Interviewer: What is the target, and where does the binder sit?

Designer: It is a bacterial zinc-binding protein, or possibly one domain of it. The binder, a nanobody, covers helices near its C-terminus, a strand and a loop. Every structure and binding effect described here is computed rather than measured.

Interviewer: The target sequence is: MSVQCACSAAPKLVFSCSGAADVGEIADQAVRLVSREGRGKMFCLAGIGGRVSGIMRSTEAASGIVAVDGCPLNCARKSLEEAGFTEFKHVQLAALGLNKGQSAVTQESIRLVADSVNAMLDAV

The starting nanobody, our first template, is: EVQLVESGGGLVQPGGSLRLSCAASGGTSDYLMWGWFRQAPGKEREFVAAIFTKSGRTAYADSVKGRFTISADNSKNTAYLQMNSLKPEDTAVYYCAKIRFTNKVDWGQGTLVTVSS

A model of the two together, with the target as the first chain:
């Protein structure tokens, strides 16, 4: 295996909840934006829930993890915890003033959440 | 144990300006951002502006973009909201907040801004 030193750090992973509500859509879109911008890599939360071996192994190797929940049930956080991951940062959209059923899905709300995720990625 | 105190609210005519301040005391915790929120009578509290404490990046609600400017002086543990071109729909109680990396939010008591002839 020929792994270069400059890219030797495993990627930082970001998991979004899969909620259908407005805040779930904002969370999903923000994480996709973060991934597109290259600051972290969006990873499959369903694979954590299903204990999919490739997803589990990659997550164990991650250099940092951020979980993002729009849903007040904190499905992303709980899914990671149930799978045995305890060292990650968490973004909960309610703390940013984005409450379920009251949060327009806009470029501004998506950017706010993406910037919060980026700040968390810098802290992992 | 952090306490946030807003000041600078008041009555102003449409088109006018106000500058809000939020002084924090106590606590030395790392915070993700300062935030300003507002709540008009009969409405839910809504996001107005944020400034990220480490990067200095700012975010604004669409309704205030171009008219309001958030800033912070972290050495004085103070955030500011410069509000220009005020409109009657900006009338609200304005709350400052500090959002922690743990998602816990520390709230100020609020300061009333009334924009009216």
């Amino acid at each position: 295996m020929s792994v270069q030193c400059a890219c030797s750090a495993a990627p930082k992973l970001v998991f979004s909840c899969s909620g259908a509500a407005d805040v779930g859509e904002i969370a999903d879109q923000a994480v996709r934006l973060v991934s597109r911008e290259g600051r972290g890599k969006m990873f499959c939360l369903a694979g954590i829930g299903g204990r999919v071996s490739g997803i589990m192994r990659s997550t164990e190797a991650a250099s940092g993890i951020v979980a993002v929940d729009g849903c007040p049930l904190n499905c992303a956080r709980k899914s990671l915890e149930e799978a045995g991951f305890t060292e990650f940062k968490h973004v909960q959209l309610a703390a940013l003033g984005l409450n379920k059923g009251q949060s327009a899905v806009t470029q501004e709300s998506i950017r706010l959440v993406a910037d919060s995720v980026n700040a968390m990625l810098d802290a992992v | 144990e952090v306490q946030l105190v807003e000041s600078g609210g008041g009555l102003v005519q449409p088109g006018g300006s106000l500058r809000l301040s939020c002084a924090a005391s106590g606590g030395t915790s790392d915070y993700l951002m300062w935030g300003w929120f507002r709540q008009a009578p009969g409405k839910e509290r809504e996001f107005v502006a944020a400034i990220f404490t480490k990067s200095g990046r700012t975010a604004y609600a669409d309704s205030v973009k171009g008219r309001f400017t958030i800033s912070a002086d972290n050495s004085k543990n103070t955030a500011y909201l410069q509000m220009n071109s005020l409109k009657p729909e900006d009338t609200a109680v304005y709350y400052c907040a500090k959002i922690r990396f743990t998602n816990k939010v520390d709230w100020g008591q609020g300061t009333l801004v009334t924009v009216s002839s």

Numbering runs sequentially along each chain, without an antibody scheme. How does alanine in place of the binder's Asn103 compare with the template?

Designer: It probably underperforms by a wide margin. In CDR3, Asn103 hydrogen-bonds to the backbone of target His90 and Gln92 and rests against Val91, Gln92 and Ala95. Alanine has no side-chain amide to bond with that strand, which may be why no reliable binding arrangement emerges.

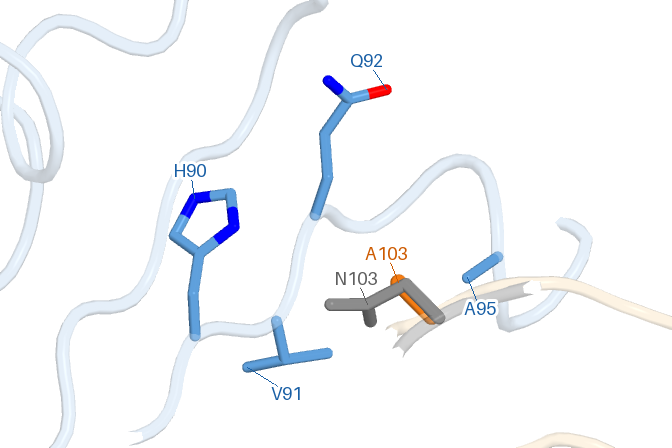
Alanine (orange) in place of binder Asn103 (gray), with target His90, Val91, Gln92 and Ala95 (blue). Dashes in these pictures mark polar contacts in a single prediction; the discussion ignores those that don't recur across predictions.

Interviewer: Is a mutant with valine in place of Met33 and tryptophan in place of Phe101 likely to gain or lose affinity?

Designer: Likely to lose a great deal. Met33 in CDR1 lies against target Leu96, and Phe101 in CDR3 against target Met120 and Ala123. The mutant has no convincing placement. Valine may be too short or tryptophan too bulky, but their effects cannot be separated.

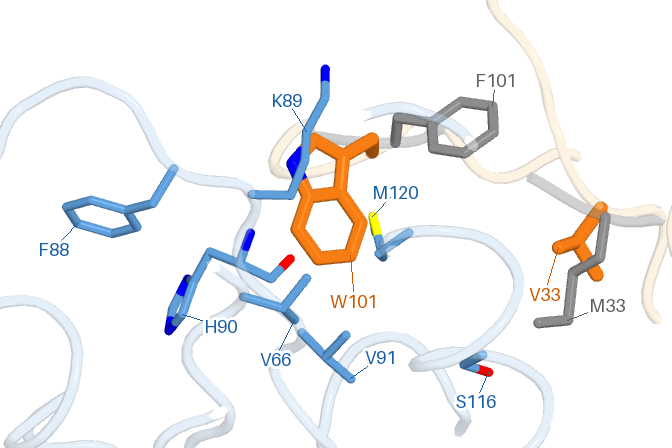
Valine in place of Met33 and tryptophan in place of Phe101, overlaid on the template's pose, with target residues including His90, Val91, Ser116 and Met120.

Interviewer: Does leucine in place of Ile99 strengthen, weaken or preserve binding?

Designer: Weakens it, by this estimate. Ile99 in CDR3 only grazes target Ala95, whereas leucine meets target Leu96, and binder Leu32 gains contact with target Ala119. These added contacts do not explain the decline.

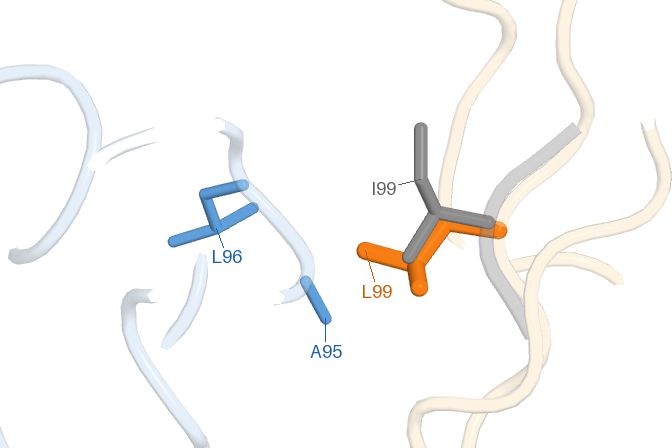
Leucine in place of Ile99, with target Ala95 and Leu96.

Interviewer: Does serine in place of Phe101 hurt or help?

Designer: It is predicted to hurt badly. Small, polar serine presumably cannot cover target Met120 and Ala123 as the aromatic ring does, and the binder's position becomes uncertain.

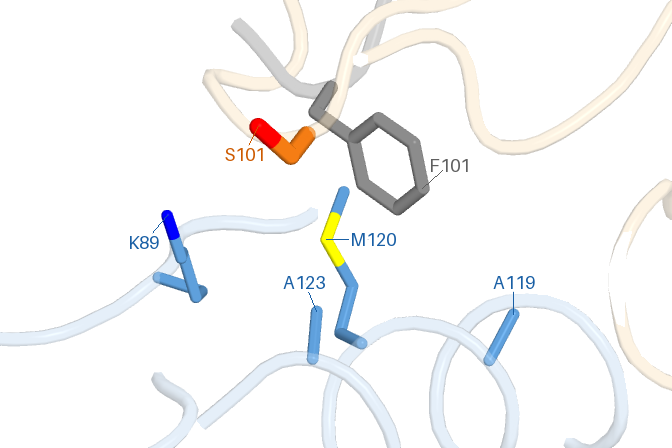
Serine in place of Phe101, with target Lys89, Ala119, Met120 and Ala123.

Interviewer: With alanine in place of Val105, would the complex be more or less stable?

Designer: Much less stable, as modelled. Val105 in CDR3 leans on target Ala95. Trimming it may remove useful hydrophobic contact or unsettle the loop, and no dependable docking remains.

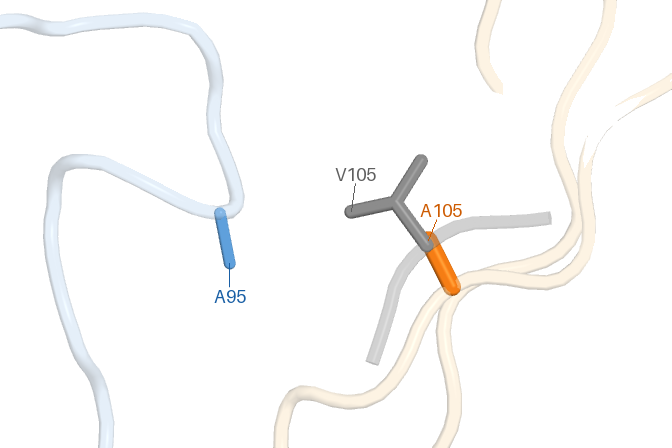
Alanine in place of Val105, with target Ala95.

Interviewer: How does tyrosine in place of Phe101 compare with the template?

Designer: It probably outperforms it, and becomes the new template. The ring keeps target Met120 and Ala123 and also reaches Ala119. Tyrosine seems to preserve the fit against this helix while extending it a little.

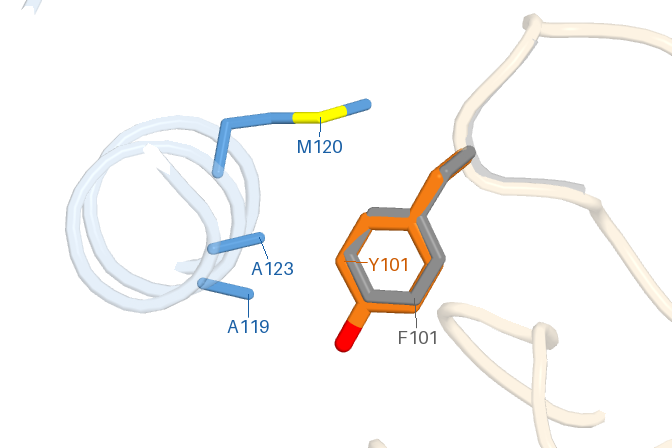
Tyrosine in place of Phe101, with target Ala119, Met120 and Ala123.

Interviewer: Would histidine in place of Arg100 gain or lose affinity?

Designer: Likely neither; affinity probably holds. Neither side chain at this CDR3 position keeps a lasting contact with the target. The template retains arginine.

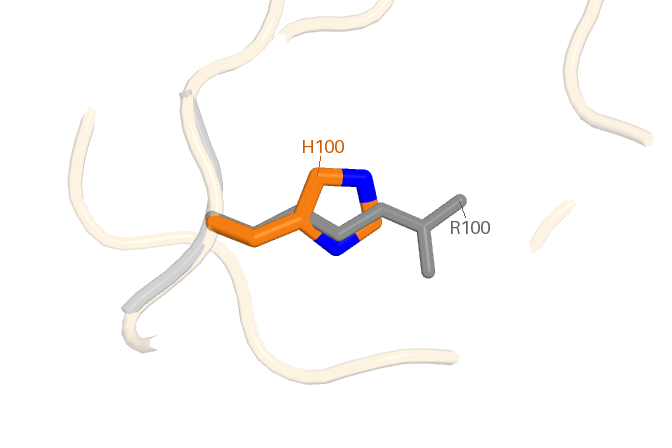
Histidine in place of Arg100, with no target residue near enough to draw.

Interviewer: What is your estimate for tyrosine in place of Phe52, tryptophan in place of Tyr101 and isoleucine in place of Val105?

Designer: Binding weakens greatly, by this estimate. Phe52 in CDR2 sits against target Leu112, Asp115 and Ser116, Tyr101 farther along that helix, and Val105 against target Ala95. All three grow, so crowding could explain why the mutant finds no clear seat, though no single change can be blamed.

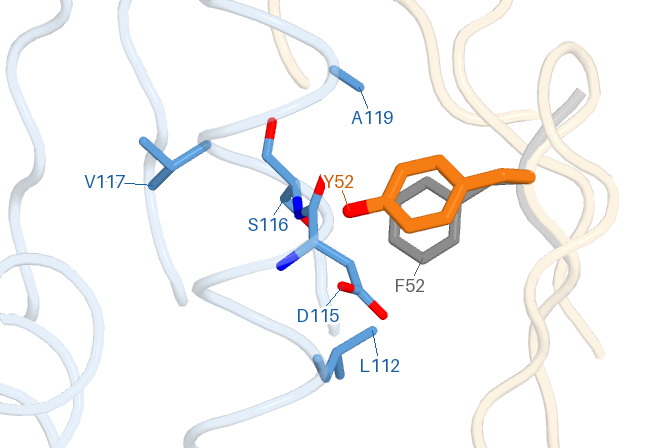
Tyrosine in place of Phe52, overlaid on the template's pose, with target Leu112, Asp115, Ser116, Val117 and Ala119.

Interviewer: Do leucine in place of Met33 and methionine in place of Trp34 hurt or help?

Designer: They help, according to the prediction, and both enter the template. Leu33 only brushes target Leu96 and Ser116, and position 34 has no steady contact before or after. Elsewhere, framework Glu44 now meets target Asn99, binder Arg45 makes a backbone hydrogen bond to that same residue, and binder Phe47 meets target Gly97. Binder Asn103 loses target Val91. The pair may let the framework settle closer to the target's loop.

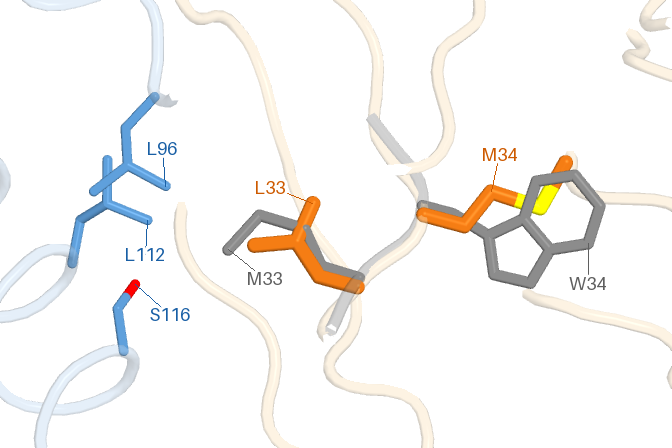
Leucine in place of Met33 and methionine in place of Trp34, with target Leu96, Leu112 and Ser116.

Interviewer: Would valine in place of Leu33 and asparagine in place of Phe52 make the complex more or less stable?

Designer: Far less stable, as computed, with no trustworthy arrangement. Leu33 touches the target lightly, while Phe52 covers target Leu112, Asp115 and Ser116. Losing that ring is a plausible cause, but valine may contribute.

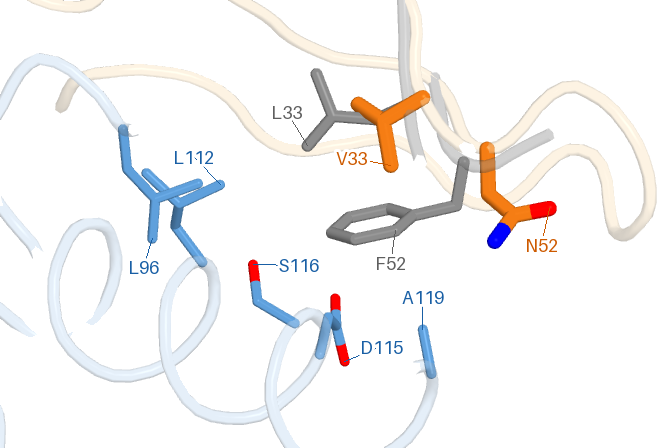
Valine in place of Leu33 and asparagine in place of Phe52, overlaid on the template's pose, with target Leu96, Leu112, Asp115, Ser116 and Ala119.

Interviewer: How does a mutant fare with glutamine in place of Leu32, glutamate in place of Leu33 and tyrosine in place of Ala59?

Designer: It probably falls far below the template. The leucines, near target Ala119 and Leu96 respectively, turn polar, and Ala59 in CDR2, against target Leu112, becomes bulky. Either polarity or crowding could account for its unresolved placement.

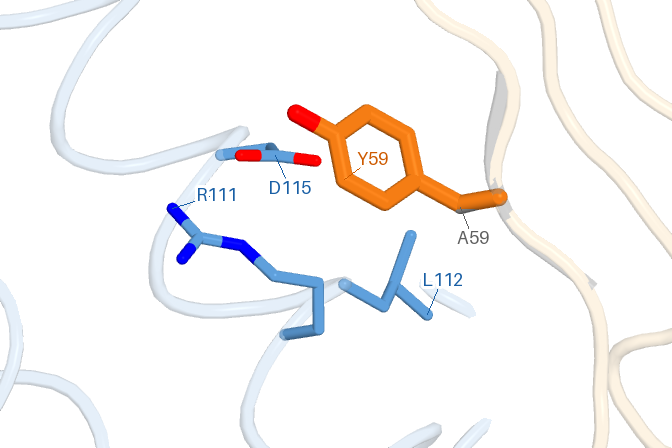
Tyrosine in place of Ala59, overlaid on the template's pose, with target Arg111, Leu112 and Asp115.

Interviewer: Is affinity likely to rise or fall with tyrosine in place of Phe52 and valine in place of Asn103?

Designer: Likely to fall sharply. Tyrosine adds a hydroxyl beside the target helix, and valine cannot reproduce the side-chain hydrogen bonds to target His90 and Gln92. No credible binding mode appears, and this pair alone cannot show which change matters.

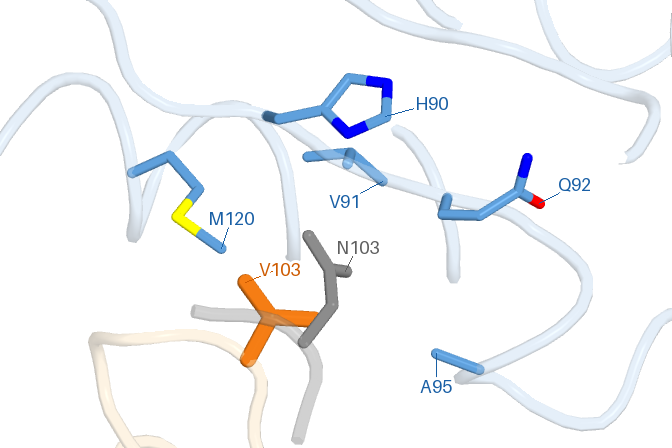
Valine in place of Asn103, overlaid on the template's pose, with target His90, Val91, Gln92, Ala95 and Met120.

Interviewer: Does histidine in place of Leu32 strengthen, weaken or preserve binding?

Designer: Weakens it, by this estimate. Leucine contacts target Ala119; histidine adds Ser116 and Met120, but binder Asn103 loses target Ala95. A polar ring may suit this largely hydrophobic patch less well, or nudge CDR3 aside.

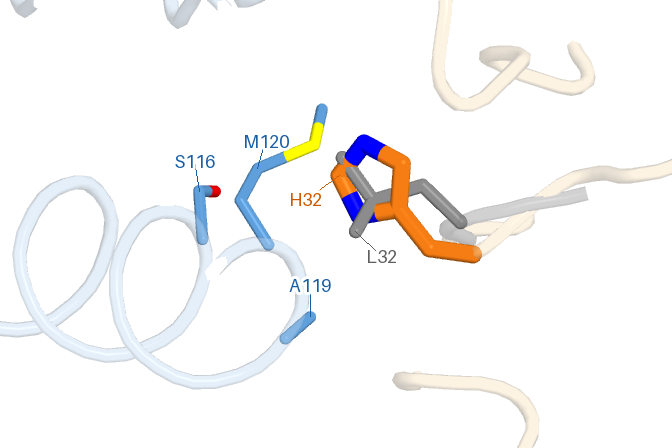
Histidine in place of Leu32, with target Ser116, Ala119 and Met120.

Interviewer: Does valine in place of Asn103, on its own, hurt or help?

Designer: It is predicted to hurt severely, leaving no well-defined complex even with Phe52 intact. Like alanine, valine lacks the amide that bonds to target His90 and Gln92, which suggests those bonds anchor the binder.

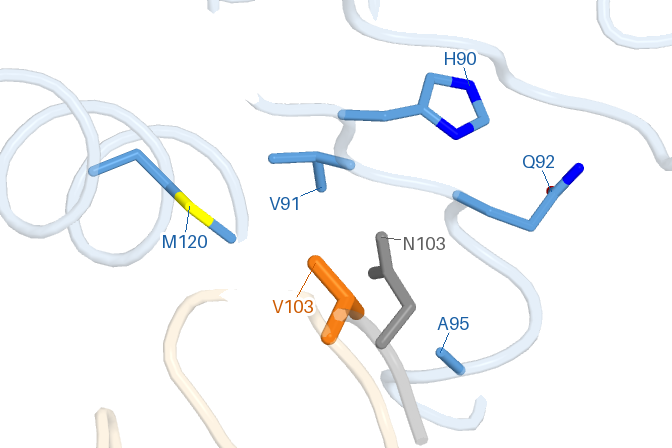
Valine in place of Asn103, with target His90, Val91, Gln92, Ala95 and Met120.

Interviewer: With isoleucine in place of Arg57, is the complex more or less stable?

Designer: Less stable, as modelled. Arg57 in CDR2 forms a salt bridge with target Asp115, which isoleucine scarcely reaches. The contacts of binder Glu44 and Arg45 with target Asn99, and of binder Phe47 with target Gly97, also disappear. The bridge apparently outweighs any repulsion from nearby target Arg111.

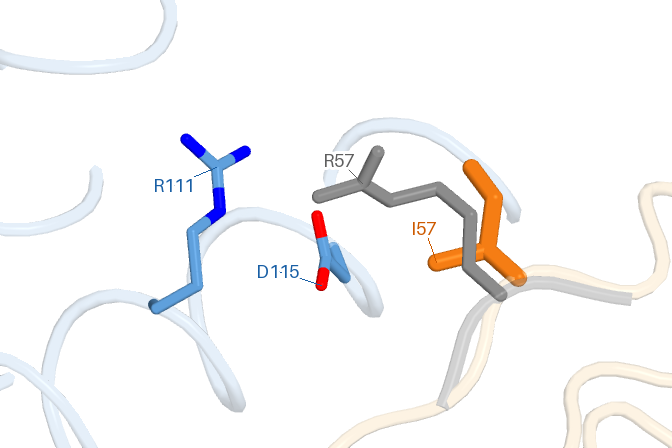
Isoleucine in place of Arg57, with target Arg111 and Asp115.

Interviewer: How do leucine in place of Thr58, glycine in place of Ala59 and leucine in place of Ile99 compare with the template?

Designer: Together they probably outperform it, and all are kept. Position 58 gives up a faint touch on target Asp115, position 59 leaves target Leu112, and binder Val105 loses target Ala95. Position 99 meets target Leu96 both before and after. These contacts do not explain the gain. Leu99 alone is unfavorable in the starting design, so its surroundings may matter, or the other changes may outweigh it.

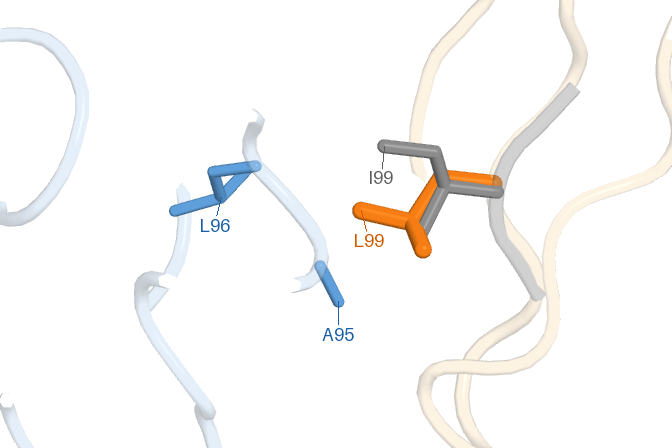
Leucine in place of Ile99, with target Ala95 and Leu96.

Interviewer: Which design comes out best overall?

Designer: That one, predicted to be far better than the start, with a confidently modelled interface. It carries Leu33, Met34, Leu58, Gly59, Leu99 and Tyr101: EVQLVESGGGLVQPGGSLRLSCAASGGTSDYLLMGWFRQAPGKEREFVAAIFTKSGRLGYADSVKGRFTISADNSKNTAYLQMNSLKPEDTAVYYCAKLRYTNKVDWGQGTLVTVSS

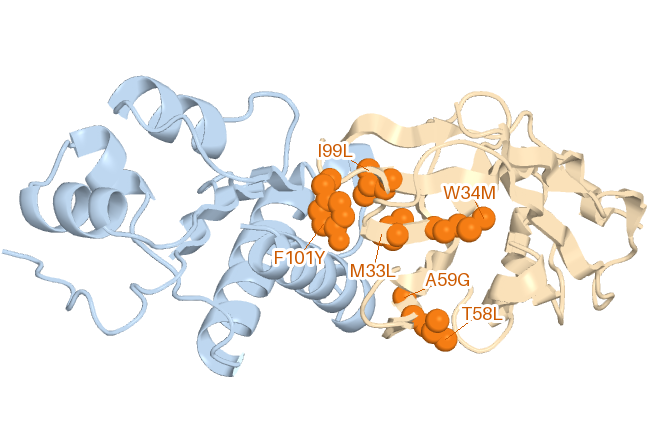
The final complex, with the target pale blue, the binder pale orange and side chains that differ from the start as orange spheres.

Interviewer: What does this target want from a binder?

Designer: The predictions favor asparagine at binder position 103, bonding to the target strand's backbone, and arginine at 57, pairing with target Asp115. Along the helix from target Leu112 to Ala123, they favor tyrosine at binder position 101 and leucine at 32. Binder Phe52 lies there too and seems worth keeping, though it is never changed alone.

In the final model, binder Phe37 and Leu99 cover target Leu96, framework Glu44, Arg45 and Phe47 hold the target loop at Gly97 and Asn99, and binder Lys65 pairs with target Glu108. Those framework roles rest on contacts alone.

The predictions argue against removing the amide at binder position 103 or the charge at 57, shrinking 101 or 105, and putting histidine at 32. Tryptophan at 101, valine at 33 and tyrosine at 52 or 59 also deserve caution, although their poor outcomes all come in combination with other changes.